User: How can an antibody grip a site that mixes opposite charges with polar and aromatic side chains? The target is a bacterial HigA family addiction module antidote protein.

Target sequence: MKKLKNVHPGEILKLDFMEPLNVSAYALAKAIHVDQTRIGQLIRGTRSVSADTALRLGKFFNVSAEFWLNIQNRFDLEEERLHKDEYDQIKPIVNT

Starting antibody Fv: VH: QITLKESGPTLVKPTQTLTLTCTVSGFSLKDHSVHWIRQPPGKALEWLGVIDDEGEKDYNAAFMSRLTITKDNSKNQVVLTMNNMDPVDTATYYCARYLDGGFIFGYWGQGTLVTVSS VL: DIQMTQSPSSLSASVGDRVTITCKASQDIYDDLAWYQQKPGKAPKLLIYDASNRATGVPDRFSGSGYGTDFTFTISSLQPEDIATYFCQQSDLHPFTFGQGTKLEIK

The two are predicted to dock like this:
Amino acid sequence: MKKLKNVHPGEILKLDFMEPLNVSAYALAKAIHVDQTRIGQLIRGTRSVSADTALRLGKFFNVSAEFWLNIQNRFDLEEERLHKDEYDQIKPIVNT
Amino acid sequence: QITLKESGPTLVKPTQTLTLTCTVSGFSLKDHSVHWIRQPPGKALEWLGVIDDEGEKDYNAAFMSRLTITKDNSKNQVVLTMNNMDPVDTATYYCARYLDGGFIFGYWGQGTLVTVSS
Amino acid sequence: DIQMTQSPSSLSASVGDRVTITCKASQDIYDDLAWYQQKPGKAPKLLIYDASNRATGVPDRFSGSGYGTDFTFTISSLQPEDIATYFCQQSDLHPFTFGQGTKLEIK
Repeated sequence: MKKLKNVHPGEILKLDFMEPLNVSAYALAKAIHVDQTRIGQLIRGTRSVSADTALRLGKFFNVSAEFWLNIQNRFDLEEERLHKDEYDQIKPIVNT
Repeated sequence: QITLKESGPTLVKPTQTLTLTCTVSGFSLKDHSVHWIRQPPGKALEWLGVIDDEGEKDYNAAFMSRLTITKDNSKNQVVLTMNNMDPVDTATYYCARYLDGGFIFGYWGQGTLVTVSS
Repeated sequence: DIQMTQSPSSLSASVGDRVTITCKASQDIYDDLAWYQQKPGKAPKLLIYDASNRATGVPDRFSGSGYGTDFTFTISSLQPEDIATYFCQQSDLHPFTFGQGTKLEIK
């Protein structure tokens, strides 16, 4: 199985929303009433999508807040699985 | 009236740590970000970093290893700390705030000249 | 980082002249550009934001234009009080970056 790239929500934001709609980081930050720092960090992949961010992006791009949060959750789980094997040491309370 | 004012030492020796305080009035640090920008004599302005209304920080990568910005909302103070000062860090240091409704610096402190020399 | 290249670095003109300063960004910054005036020993004063919008209280002789990478700042009729250094700033992405400035003098 070839290794798939884990896609940060900020990459989805940049490539699938901002660029096709010709929206700069400045314009997005202004439109959703957040500091430009938040948008820059999201795009760079150094900031996670919070519930507040998800609600603002959902409103502006006319998608659900859950759309953004589900992408973030998938990213977080995949990052954790790729970097740490310690979870395999945990034994389930129910053995079959 | 919105004001920002930088204070701190004007002379620092090489390798020492610079600490500057930006004291703000006429607005709440809970509602606005504050940026630090410096200008070496006769040279272009350099953006150093920001602390936003929520306390989140972003730093210019060129300074990130030795730069810290903190704030105390109740004291109306934003503090810049820069370690390991060098003569090339001699500059006028400004704190600044955006105009309302945008991300453009409409409010600046008067600036404080910091000289780094033996 | 986005490089801002400003020209000319200095300019000498007469009262009443039209003055033009240019700024070039190393990548597309849309209209996310500001112009500032700075007099010696003073903090910068915002003149133009979003490439073409005058800040409140800025005289009509100051104007800006451009989109993408190439931007122009114009003083339509130079006045004696306009002696200063002028510079651009991209306001799109951190780190915010500034042009090196244009020193404007009266002949």

Advisor: It has to pair charges, satisfy hydrogen bonds and cover a ring, all on a largely helical patch. The target presents Tyr26, polar Gln36 and Thr37, acidic Asp35, and basic Lys30, Arg44 and Arg47. Binder residues are labelled VH or VL, and numbering is sequential along each chain. All structures and binding outcomes here come from computation, not experiment.

User: What does VL Ser91→Thr do?

Advisor: It is favored by the calculation and is carried forward. Both residues hydrogen-bond to target Gln36 through their backbone, while VH Ser33 and Asp52 lose contact with target Asp35, and VL Tyr67 with target Asn22. These contacts do not explain the gain.

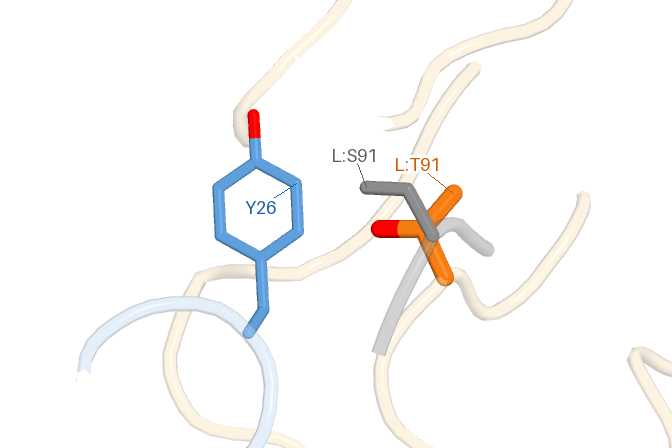
VL Ser91→Thr near target Tyr26, with the old side chain gray, the new one orange and the target blue. Dashes in these pictures mark polar contacts in a single prediction; the text follows the consensus of the predictions, so the two can differ.

User: And VL Asp92→Glu + VL Leu93→Asn?

Advisor: This mutant scores level with the best design so far and is not kept. VL Glu92 retains the backbone bond to target Gln36 but loses the bond to Ala25, and VL Asn93 gives up leucine's packing against target Ile43. New hydrogen bonds to target Asp35 may compensate.

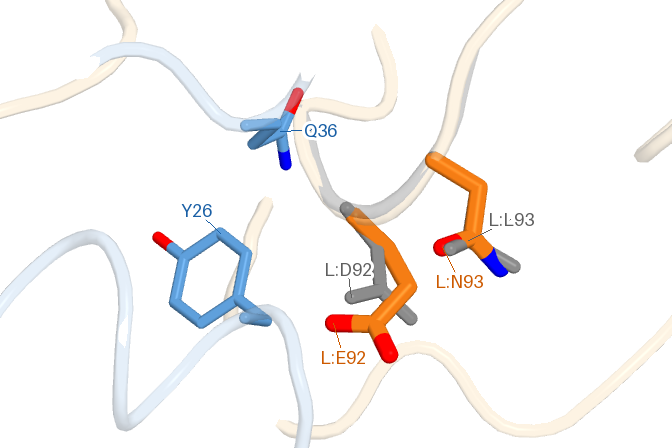
VL Asp92→Glu + VL Leu93→Asn near target Tyr26 and Gln36, with the old binder overlaid on the new pose.

User: What about VH Asp58→Tyr + VH Phe103→Tyr?

Advisor: It is a far poorer predicted binder. VH Asp58 normally forms a salt bridge with target Arg44, and VH Phe103 lies against target Tyr26, Ala29 and Lys30. Losing the charge pair may matter, but the mutant cannot be placed reliably, so its contacts are unknown.

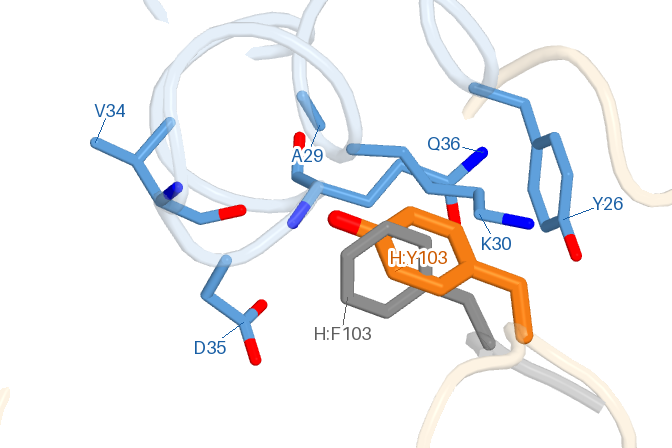
VH Phe103→Tyr, overlaid on the earlier pose, near target Tyr26, Ala29 and Lys30.

User: How does VH Tyr98→Gln + VL His94→Trp fare?

Advisor: The calculation strongly disfavors it. Beforehand, VH Tyr98 grazes target Asp35 and Gln36, and VL His94 rests on target Thr37. Tryptophan may be too bulky there, though no dependable structure emerges to show it.

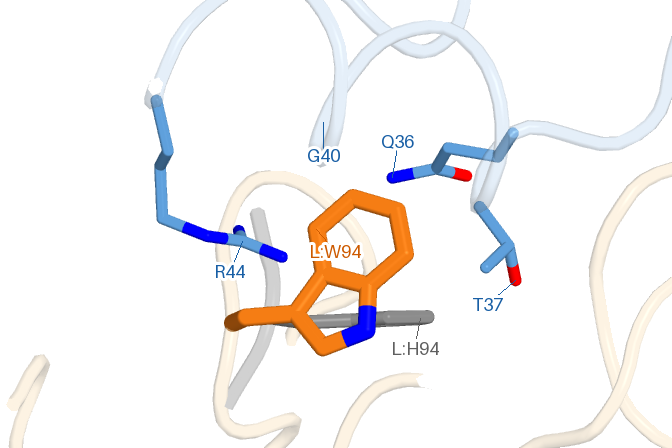
VL His94→Trp near target Gln36, Thr37 and Arg44.

User: And VH Lys57→Thr + VH Phe103→Tyr + VL Asp32→Ala?

Advisor: Predicted binding is about unchanged, so none is kept. VH Thr57 preserves the backbone bond to target Gln41, and VH Tyr103 adds hydrogen bonds to the backbone of target Ala29 and Val34. VL Ala32 still touches target Tyr26 but loses the bond to Ser24, so gains and losses may cancel.

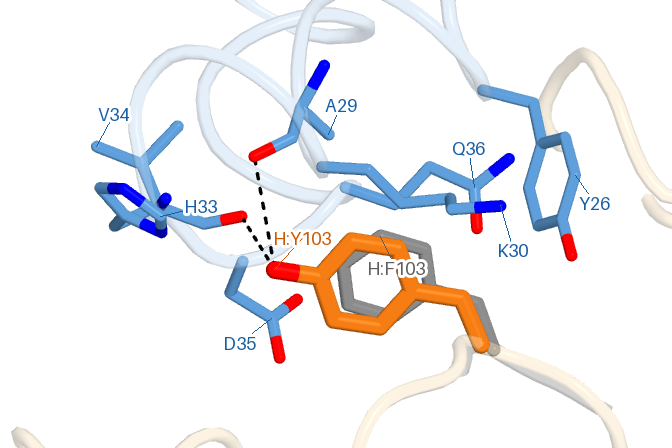
VH Phe103→Tyr near target Tyr26, Ala29 and Val34.

User: What happens with VH Asp58→Ser + VL His94→Ser?

Advisor: It scores far below the best design so far. VH Ser58 touches target Gln41 instead of pairing with Arg44, and VL Ser94 only brushes target Thr37. Serine probably replaces neither the charge nor the ring's surface, though the two losses cannot be separated.

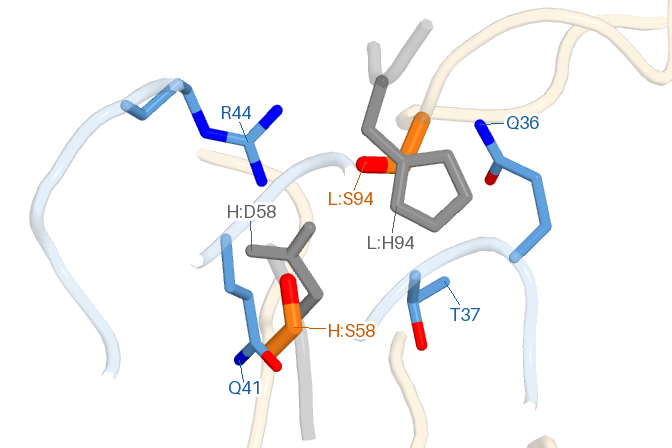
VH Asp58→Ser + VL His94→Ser near target Thr37, Gln41 and Arg44.

User: What about VH Phe103→Tyr + VL Tyr30→Phe + VL Thr91→Ser?

Advisor: By the model, it is much less likely to bind. VH Tyr103 bonds to the backbone of target Val34, but VL Phe30 loses tyrosine's contacts with target Asn22 and Ser24. VL Ser91 keeps its backbone bond while undoing an earlier gain, so either VL substitution could contribute.

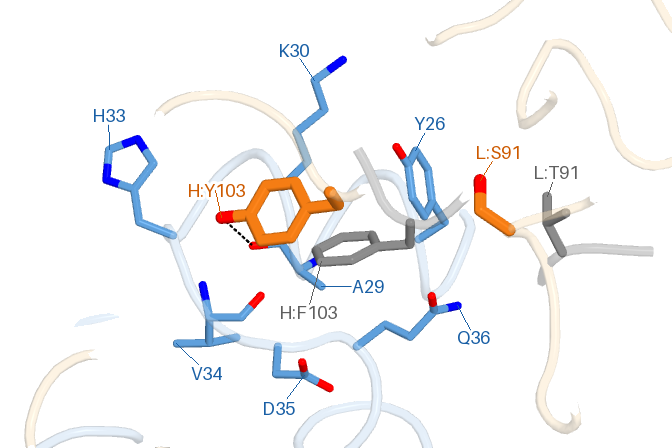
VH Phe103→Tyr + VL Thr91→Ser near target Tyr26, Val34 and Gln36.

User: And VH Glu56→Asp + VH Gly102→Asp + VH Phe105→Leu?

Advisor: The set is predicted to stabilize the complex, and all three carry forward. VH Asp56 forms a salt bridge with target Arg47, which glutamate hardly contacts. Where glycine only skims target Tyr26, VH Asp102 hydrogen-bonds to it and pairs with target Lys30. VH position 105 makes no lasting target contact either way. Charge pairing plausibly helps, but no substitution is isolated.

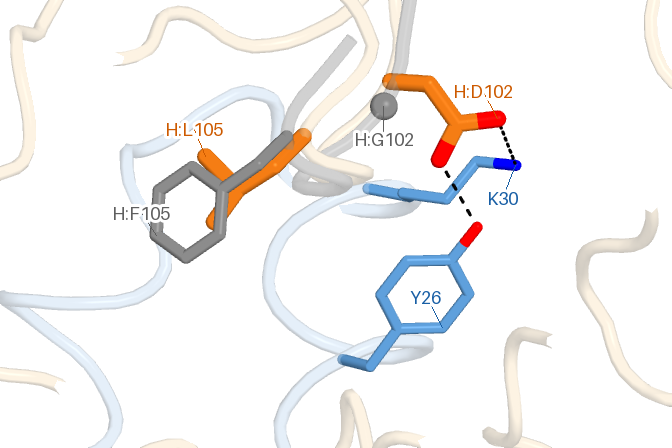
VH Gly102→Asp + VH Phe105→Leu with target Tyr26 and Lys30.

User: How about VH Ile104→Gly + VL Thr91→Asp?

Advisor: The pair is predicted to destabilize the complex greatly. Glycine removes the VH Ile104 side chain from target Tyr26, and VH Phe103 also leaves that ring. VL Asp91 keeps the backbone bond to target Gln36 and now meets Tyr26, but a carboxylate is probably a poor substitute for hydrophobic cover.

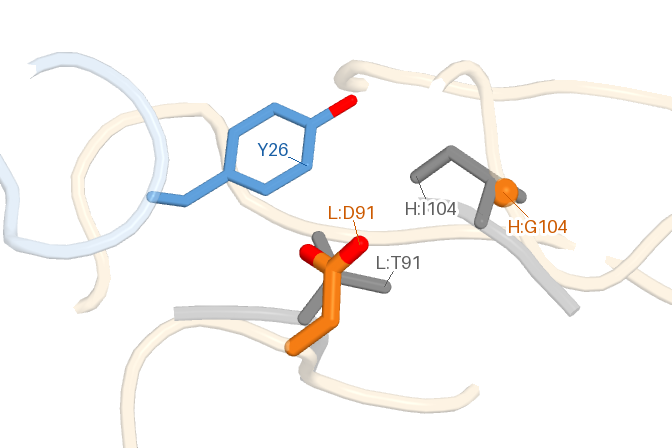
VH Ile104→Gly + VL Thr91→Asp near target Tyr26.

User: What does VL Tyr30→Pro + VL Phe96→Pro do?

Advisor: It makes a much poorer predicted binder. VL Tyr30 lies against target Asn22 and Ser24, and VL Phe96 against target Gln36, whereas neither proline holds a contact. Proline may also distort the loops.

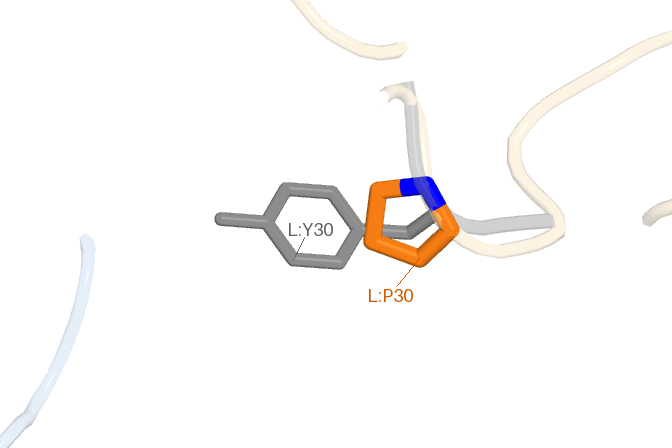
VL Tyr30→Pro, with the old binder overlaid on the new pose and no target residue close enough to draw.

User: And VL Tyr30→Gln alone?

Advisor: It is heavily disfavored by the calculation. Glutamine hydrogen-bonds to target Asn22, including its backbone, but no longer covers Ser24. This suggests that extra hydrogen bonds cannot replace the fit of tyrosine's broad side chain.

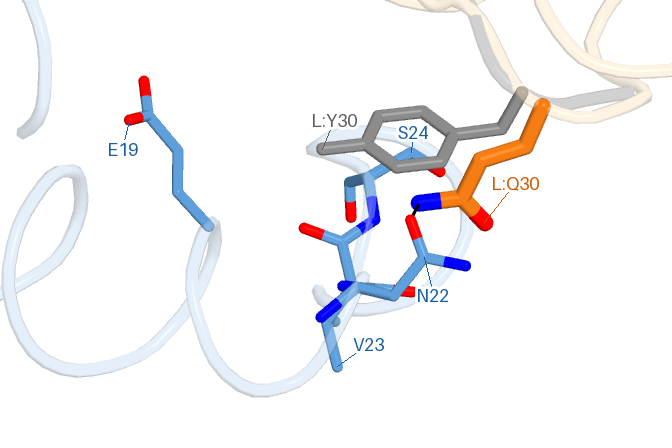
VL Tyr30→Gln near target Asn22, Val23 and Ser24.

User: What about VL Asp50→Ser + VL Asp92→Tyr?

Advisor: This scores well below the best design so far. VL Asp50 normally hydrogen-bonds to target Tyr26, and VL Asp92 to the backbone of target Ala25. Both bonds may be lost, but the mutant's placement is too uncertain to tell.

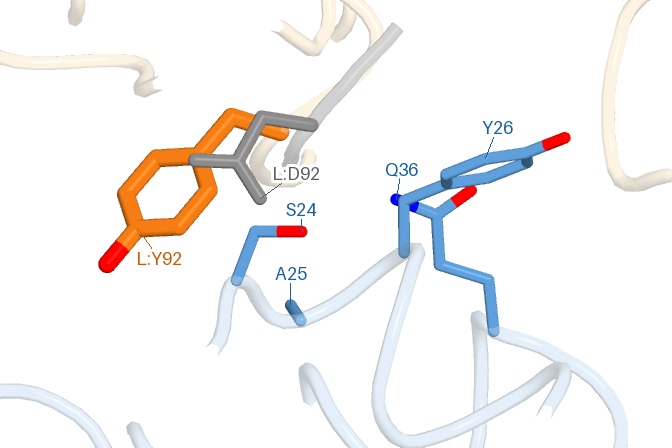
VL Asp92→Tyr near target Ser24, Ala25, Tyr26 and Gln36.

User: How does VH Phe103→Tyr + VL Asp32→Ala fare?

Advisor: It is a better predicted binder, and both substitutions are kept. VH Tyr103 preserves the ring packing and adds a bond to the backbone of target Val34. VL Ala32 gives up the bond to target Ser24 but stays against Tyr26, while VL Tyr30 gains contact with target Val23. The same pair is neutral earlier alongside VH Lys57→Thr, so that substitution or the changed background may account for the difference.

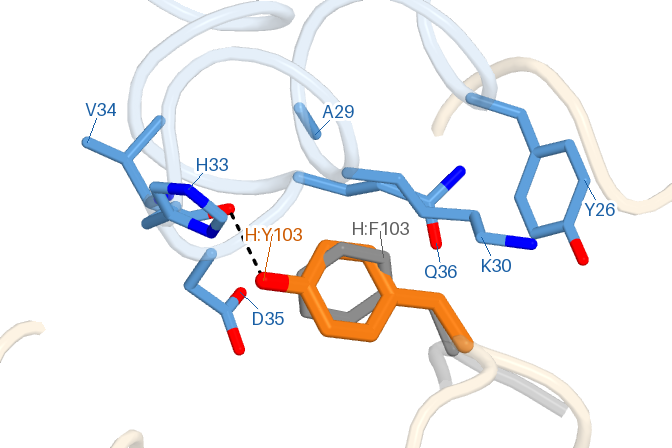
VH Phe103→Tyr near target Tyr26, Lys30 and Val34.

User: And VH Asp58→Tyr + VL His94→Val?

Advisor: The model finds it far less likely to bind. VH Tyr58 meets target Gln41 and hydrogen-bonds to Arg44, but the salt bridge is gone. VL Val94 keeps contact with target Thr37, loses Gln36 and bonds to Arg44 through its backbone. Neutral hydrogen bonds may serve this arginine less well than an opposite charge.

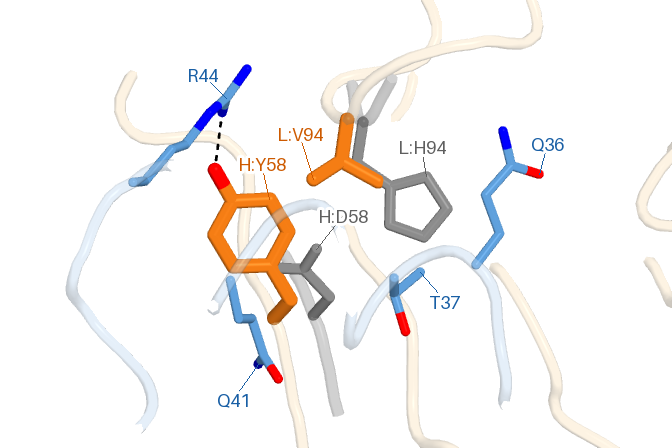
VH Asp58→Tyr + VL His94→Val near target Thr37, Gln41 and Arg44.

User: What happens with VL Tyr30→Arg + VL Leu93→Met?

Advisor: A large destabilization is predicted. VL Arg30 hydrogen-bonds to target Asn22 instead of lying along Asn22, Val23 and Ser24, and VL Met93 loses leucine's contact with target Ala25. Lost packing is again a plausible cause.

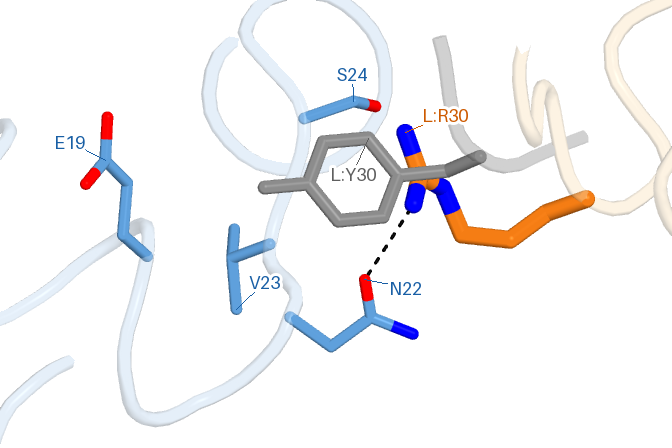
VL Tyr30→Arg near target Asn22, Val23 and Ser24.

User: What about VH Asp58→Tyr + VL Ala32→Met?

Advisor: It scores far below the best design so far. It removes the acid facing target Arg44 and enlarges a small side chain beside target Tyr26. Either could hurt, and there is no trustworthy pose to distinguish them.

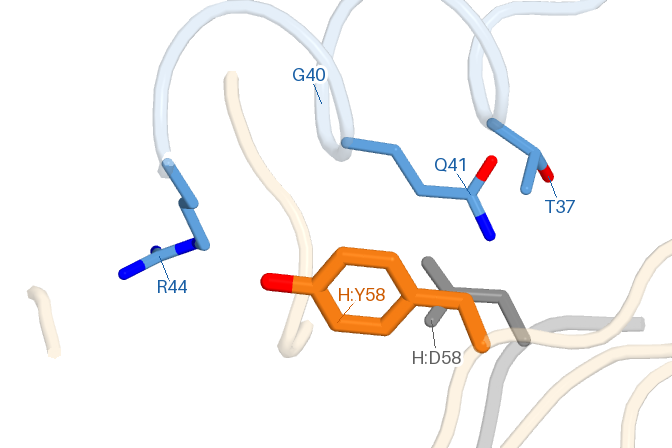
VH Asp58→Tyr near target Thr37, Gln41 and Arg44.

User: And VH Asp52→Thr + VH Asp102→Asn?

Advisor: The calculation favors this mutant, and both substitutions stay. VH Asp52 sits close to the like charge of target Asp35, whereas neutral threonine nestles against target Asp35 and Thr37. VH Asn102 gives up the bond to target Tyr26 and the salt bridge to Lys30. Relieved repulsion may outweigh those losses, although VH Asp53 now approaches target Asp35, so the explanation is incomplete.

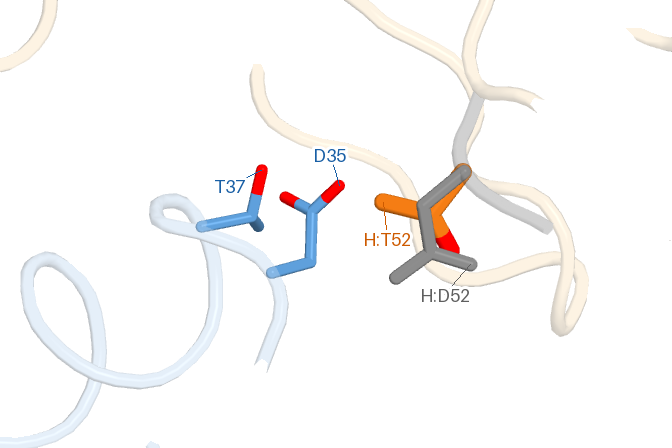
VH Asp52→Thr near target Asp35 and Thr37.

User: Which design is best overall?

Advisor: That last mutant, a far better predicted binder than the start. It carries VH Asp52→Thr + VH Glu56→Asp + VH Gly102→Asn + VH Phe103→Tyr + VH Phe105→Leu + VL Asp32→Ala + VL Ser91→Thr, and its interface is modelled with confidence.

Final sequence: VH: QITLKESGPTLVKPTQTLTLTCTVSGFSLKDHSVHWIRQPPGKALEWLGVITDEGDKDYNAAFMSRLTITKDNSKNQVVLTMNNMDPVDTATYYCARYLDGNYILGYWGQGTLVTVSS VL: DIQMTQSPSSLSASVGDRVTITCKASQDIYDALAWYQQKPGKAPKLLIYDASNRATGVPDRFSGSGYGTDFTFTISSLQPEDIATYFCQQTDLHPFTFGQGTKLEIK

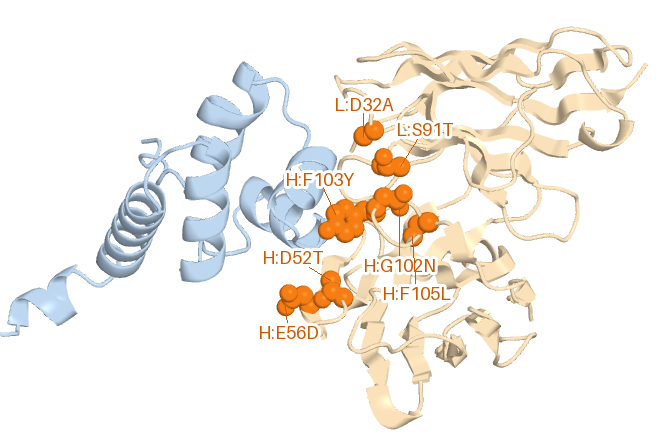
The final complex, with the target pale blue, the binder pale orange and side chains that differ from the start as orange spheres.

User: What does this target want from a binder?

Advisor: The predictions favor aromatic and hydrophobic cover around target Tyr26, supplied by VH Tyr103, VH Ile104 and a small VL Ala32. They favor tyrosine at VL position 30 along target Asn22 to Ser24, and threonine over serine at VL position 91. Only those two VL preferences rest on single substitutions; the others are inferred from combinations.

The favored design also places VH Asp56 and Asp58 opposite target Arg47 and Arg44, with neutral VH Thr52 beside target Asp35. VL Asp50 and Asp92 hydrogen-bond to target Tyr26 and Ala25, while the rings of VL His94 and Phe96 cover target Thr37 and Gln36. The predictions argue against removing the acid at VH position 58, replacing packing side chains with glycine or proline, and trading the ring of VL Tyr30 for a flexible polar chain.